Client: What surface does this 76-residue minibinder cover on its target, a restriction endonuclease from Halobaculum?

Target sequence: MSGTDRDAVEHVEPSGFPDLVAVLWRRQGWTVEPNALDDRLYAIERREAGAIERRALFAVYRSPGGAVDAAGVRDRARVELGPDGTTLATNAGFTPEAVDTAAAHGIDLVGPDDLARLVDALDARAVLDGTATDDERRRETSPDQGN

Starting binder: RKYSKEEIEERISSFKEYLQKFIEFYKENPDTPKSDLGWFQAALYNFRDSIKENGELTPEHKKFFEEMKSELEKLQ

Consultant: It covers a hydrophobic patch formed by target Leu41, Phe58, Leu81 and their neighbours, the loop carrying Leu37, and a charged rim including Arg40, Arg62, Asp75 and Arg76. The structures and binding outcomes are all computed, and none is measured. Each step edits the parent sequence, meaning the best binder so far.

Client: Is predicted binding diminished in the F40V variant?

Consultant: No, it is about the same. Binder Phe40, in helix 2, rests against target Leu37, which valine hardly reaches. New contacts, including binder Ala43 against that leucine, may compensate. The parent sequence stays.

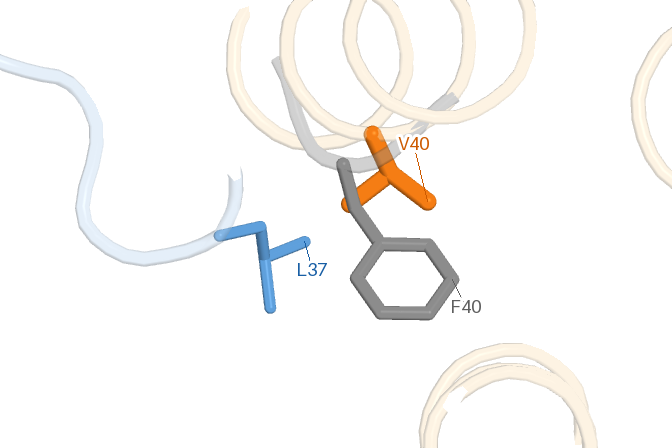
F40V beside target Leu37, with the old side chain gray, the new one orange and target residues blue. Each close-up shows one of several predicted models, with close polar atoms joined by dashes; the text goes by what most predictions agree on, which may be fewer bonds.

Client: Do W39S, F40L and D49A reduce predicted affinity?

Consultant: Yes, sharply, so they are dropped. Binder Trp39 nestles among target Leu41, Tyr42, Ala43, Ala56 and Leu81, while binder Asp49 pairs with target Arg62 and Arg76. The variant cannot be placed reliably. Losing the large indole is a plausible cause, though no edit is isolated.

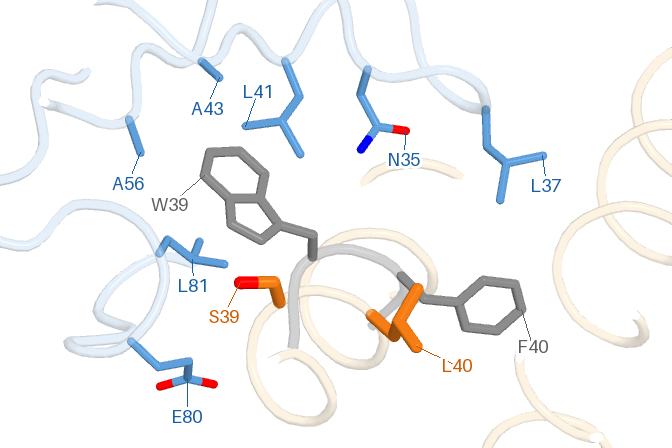
W39S and F40L overlaid on the earlier pose, near target Leu37, Leu41 and Leu81.

Client: Are R11W, Q41Y and A43T together neutral for binding?

Consultant: No, they are predicted to be very detrimental and are discarded. Binder Tyr41 gains contact with target Val79, and binder Thr43 with target Leu37 and Asp38. However, binder Arg11's salt bridge to target Asp39 disappears, as does a hydrogen bond from binder Glu53 to target Ser63. Extra packing does not guarantee improvement.

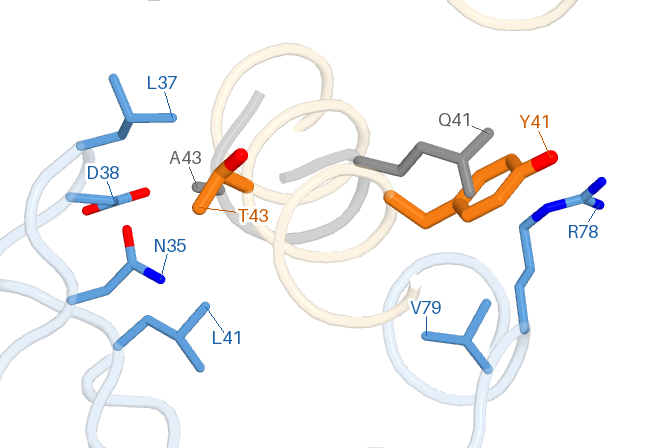
A43T and Q41Y with target Leu37, Asp38 and Val79.

Client: Does E53K weaken or strengthen the association?

Consultant: It greatly weakens the modelled association and is not kept. Binder Glu53 lies against target Arg62 and hydrogen-bonds to Ser63. Lysine leaves no dependable pose, perhaps because the arginine-rich rim repels it.

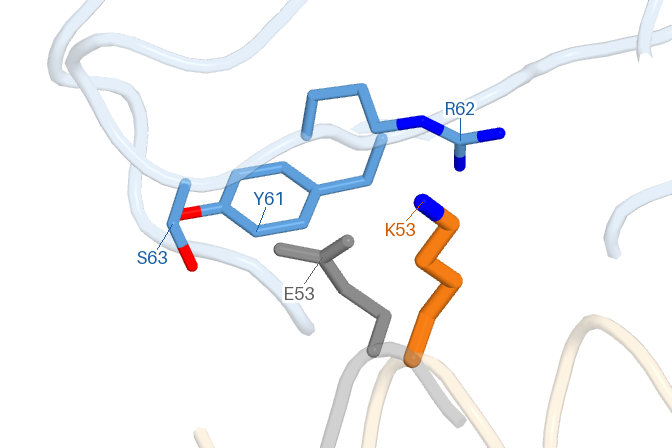
E53K overlaid on the earlier pose, near target Tyr61, Arg62 and Ser63.

Client: Does Y3Q lose or gain affinity relative to the parent sequence?

Consultant: It loses much predicted affinity, so Tyr3 stays. This binder loop residue hydrogen-bonds to target Arg40, and with glutamine the placement becomes uncertain. F40V loses that bond harmlessly, so the bond alone does not explain the result.

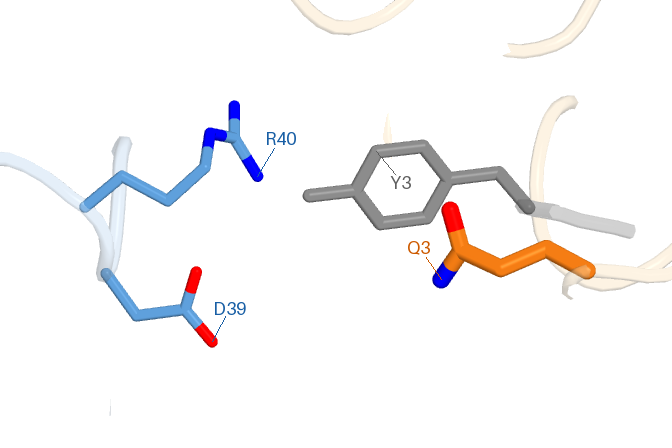
Y3Q overlaid on the earlier pose, near target Asp39 and Arg40.

Client: True or false: K2L makes a weaker predicted binder.

Consultant: False, it is predicted to be stronger, and K2L enters the parent sequence. Binder Lys2 has no steady partner, whereas leucine settles against target Pro14 and Tyr61, its backbone hydrogen-bonding to Arg40. A nonpolar side chain probably anchors the loop on those two rings.

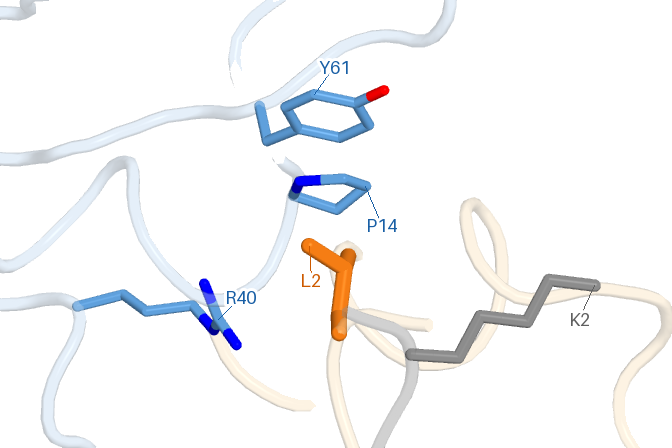
K2L near target Pro14, Arg40 and Tyr61, with the old binder overlaid on the new pose.

Client: Is predicted binding diminished with G38K, A42L and N54H?

Consultant: Yes, severely, and the set is dropped. In the parent's helix 2, Gly38 and Asn54 make little or no contact, while Ala42 fits against target Phe58 and Leu81. No reliable complex emerges. Leucine may crowd that fit, but this step cannot separate the edits.

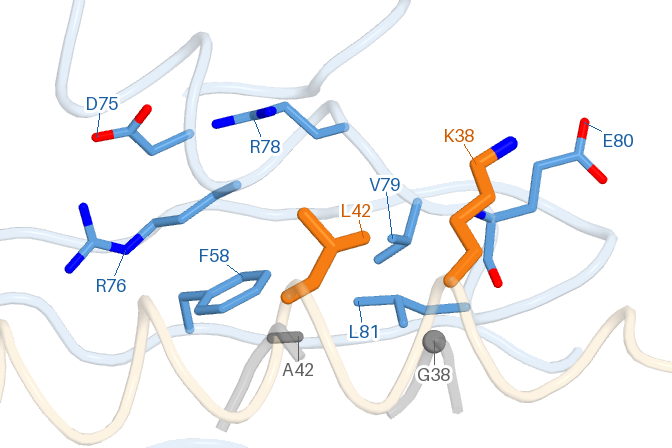
A42L and G38K overlaid on the earlier pose, near target Phe58, Val79 and Leu81.

Client: Do L2V, S14V, Y18W and E53R reduce predicted affinity?

Consultant: Yes, steeply, and none is retained. In the parent, Leu2 anchors the loop, Tyr18 covers target Ala36 and Leu37, and binder Ser14 grazes that leucine. The variant's position is unresolved. Reversing binder Glu53's charge again is one suspect among four.

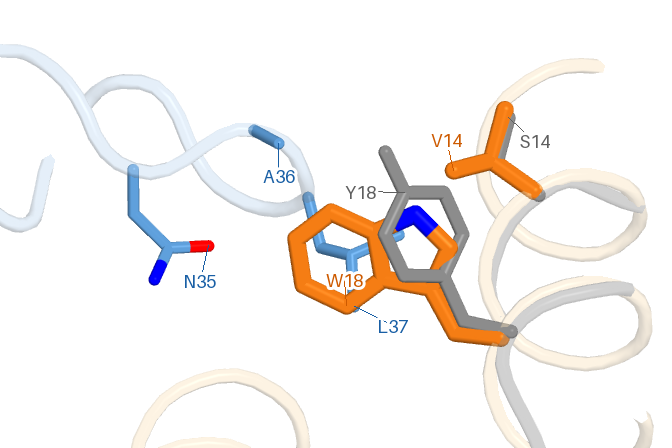
Y18W and S14V overlaid on the earlier pose, near target Asn35, Ala36 and Leu37.

Client: Is the combination of F15M, Y45A and D49E neutral?

Consultant: No, it is computed to be very harmful, so the parent sequence stands. Binder Met15 preserves contact with target Leu37, while binder Ala45 gives up only glancing contacts. Binder Glu49 keeps the salt bridge to target Arg62 but loses Arg76 and approaches Asp75, where repulsion may contribute.

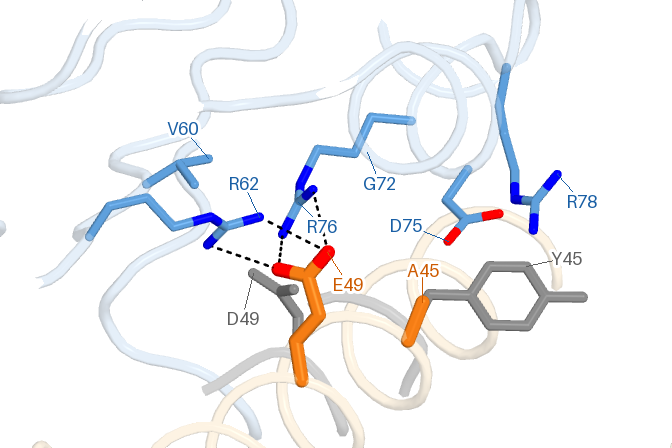
D49E and Y45A with target Arg62, Asp75, Arg76 and Arg78.

Client: Does A42V weaken or strengthen the association?

Consultant: It weakens the predicted association substantially, and alanine stays. Valine still meets target Phe58 and Leu81, although binder Glu53 loses contact with target Tyr61. The contacts explain little. Branched valine may fit poorly, and it also favors helices less than alanine does.

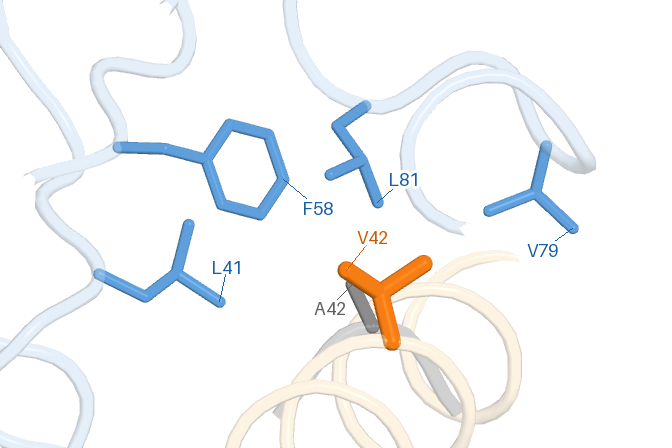
A42V with target Leu41, Phe58, Val79 and Leu81.

Client: Does the variant with R11K, L19I and D49A lose or gain affinity?

Consultant: It gains predicted affinity and becomes the parent sequence. In helix 1, Lys11 trades arginine's salt bridge with target Asp39 for a hydrogen bond to target Leu37's backbone, and binder position 19 remains off the interface. Binder Ala49 gives up two salt bridges and touches target Asp75, while binder Glu53 now pairs with target Arg76. Removing an acid near Asp75 may help, but credit belongs to the set.

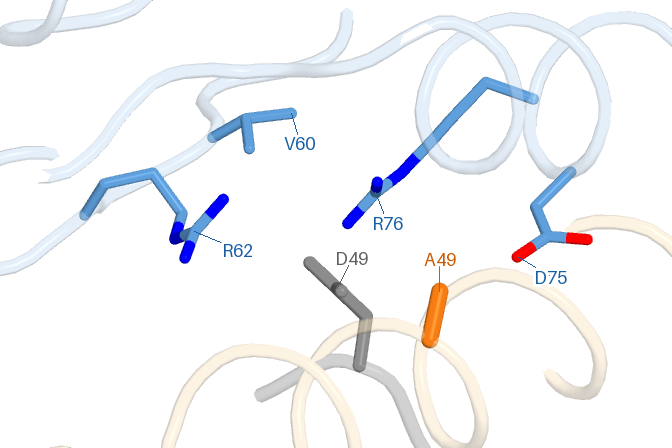
D49A with target Arg62, Asp75 and Arg76.

Client: True or false: Y18F, G38A, F40M and A49P weaken predicted binding.

Consultant: True, by a wide margin, and all are rejected. They alter binder residues touching target Ala36, Leu37 and Asp75, and no trustworthy pose remains. Proline could disrupt helix 2, though its effect is not isolated.

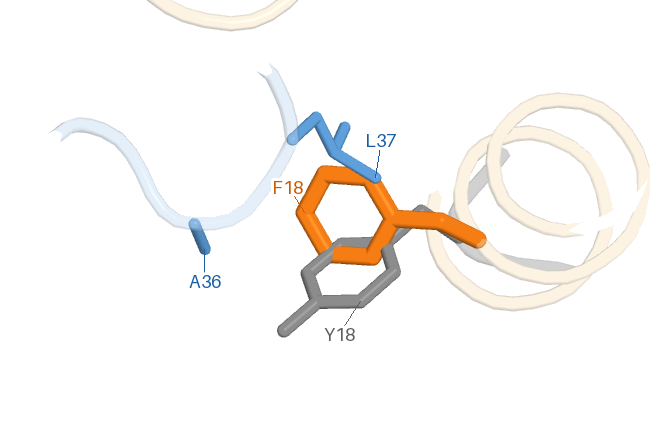
Y18F overlaid on the earlier pose, near target Ala36 and Leu37.

Client: Is modelled binding diminished with Y3V, A49K and E53G?

Consultant: Yes, greatly, so the parent sequence is unchanged. Glycine removes binder Glu53's salt bridge to target Arg76, lysine adds positive charge near that rim, and valine replaces a tyrosine that skims target Arg40. Any could matter, since the new contacts cannot be established.

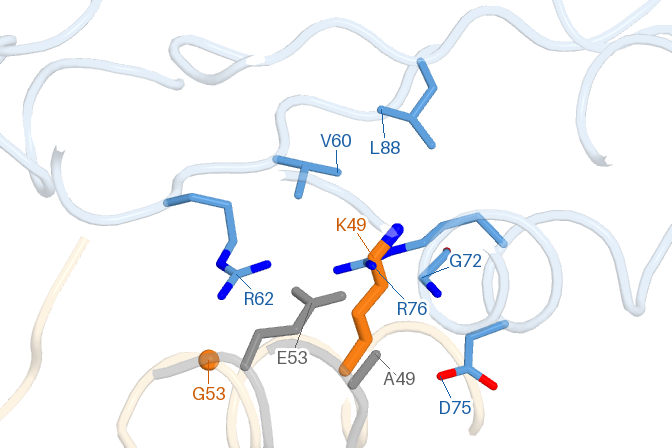
E53G and A49K overlaid on the earlier pose, near target Arg62, Asp75 and Arg76.

Client: Do L2D, S14F, A42G and F47Y reduce expected affinity?

Consultant: Yes, heavily, and they are set aside. Binder Leu2 leans on target Arg40 and Tyr61, and binder Ala42 on target Leu81; the other two positions make marginal contact. Aspartate may undo the nonpolar anchor and glycine may loosen the helix, but without a credible pose both ideas are tentative.

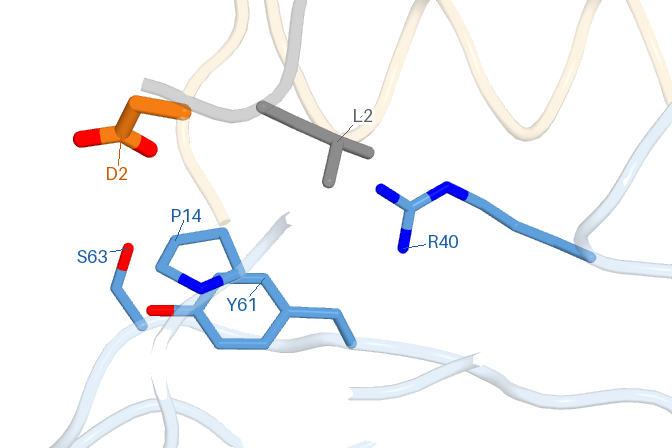
L2D overlaid on the earlier pose, near target Pro14, Arg40 and Tyr61.

Client: Are S14K, G38K, N54H and K69L neutral together?

Consultant: No, they are predicted to be beneficial, and all join the parent sequence. Where asparagine only brushes the surface, binder His54 lies against target Tyr61 and Arg62 and hydrogen-bonds to Tyr61's backbone. Binder Lys38, Gln41 and Ala42 gain packing against target Val79, while binder Lys14 and Leu69 add little or no contact. No edit earns sole credit, but G38K and N54H appearing here casts suspicion on their earlier companion, A42L.

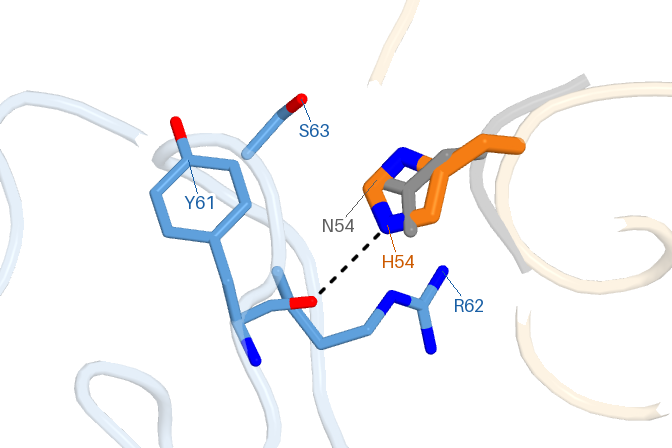
N54H with target Tyr61, Arg62 and Ser63.

Client: Does A42L alone weaken or strengthen the association?

Consultant: It markedly weakens the modelled association and is dropped. Binder Ala42 touches target Val79 and Leu81, whereas leucine keeps only Leu81. Leucine suits helices, so excess bulk is the likelier explanation shared with valine.

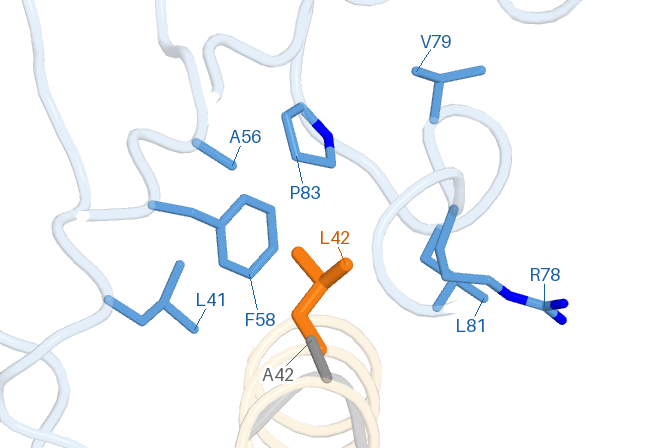
A42L with target Phe58, Val79 and Leu81.

Client: Does S50T lose or gain affinity?

Consultant: Neither gain nor loss is predicted, so serine stays. At this helix 2 position both side chains merely graze target Arg76. Binder Leu2 regains contact with target Pro14, without evident benefit.

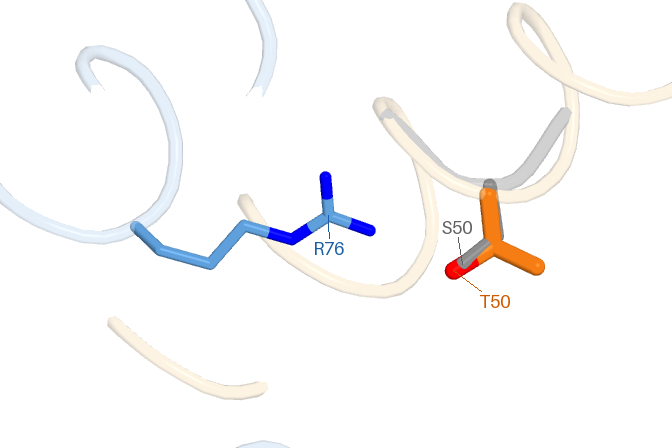
S50T beside target Arg76.

Client: Which design is best overall?

Consultant: The one carrying K2L, R11K, S14K, L19I, G38K, D49A, N54H and K69L. It is predicted to bind far better than the start, with a confidently modelled interface.

Final binder: RLYSKEEIEEKISKFKEYIQKFIEFYKENPDTPKSDLKWFQAALYNFRASIKEHGELTPEHKKFFEEMLSELEKLQ

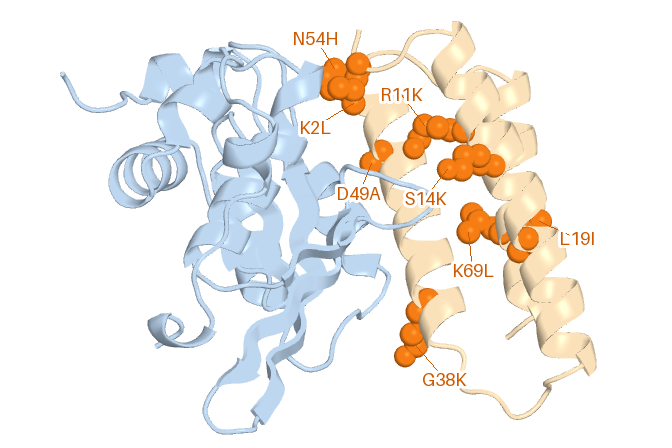
The final complex, with the target pale blue, the binder pale orange and side chains that differ from the start as orange spheres.

Client: What does this target want from a binder?

Consultant: The predictions favor a hydrophobic centre, with binder Trp39 on the patch around target Leu41 and Leu81, and binder Phe15, Tyr18 and Phe40 around target Leu37. Binder position 40 tolerates valine, but position 42 favors little alanine. Leucine at binder position 2, against target Tyr61, is the one improvement shown in isolation.

Along the rim, they favor binder Asn46 hydrogen-bonding to target Asp38 and Arg76, and an acid at binder position 53 beside target Arg62 and Arg76. Binder Lys38, Ala49 and His54 suit target Val79, Asp75 and Tyr61 respectively, though their support comes from combined edits. The predictions argue against enlarging binder Ala42, making position 53 positive or replacing Tyr3 with glutamine and, less certainly, against shrinking Trp39 or putting proline in helix 2.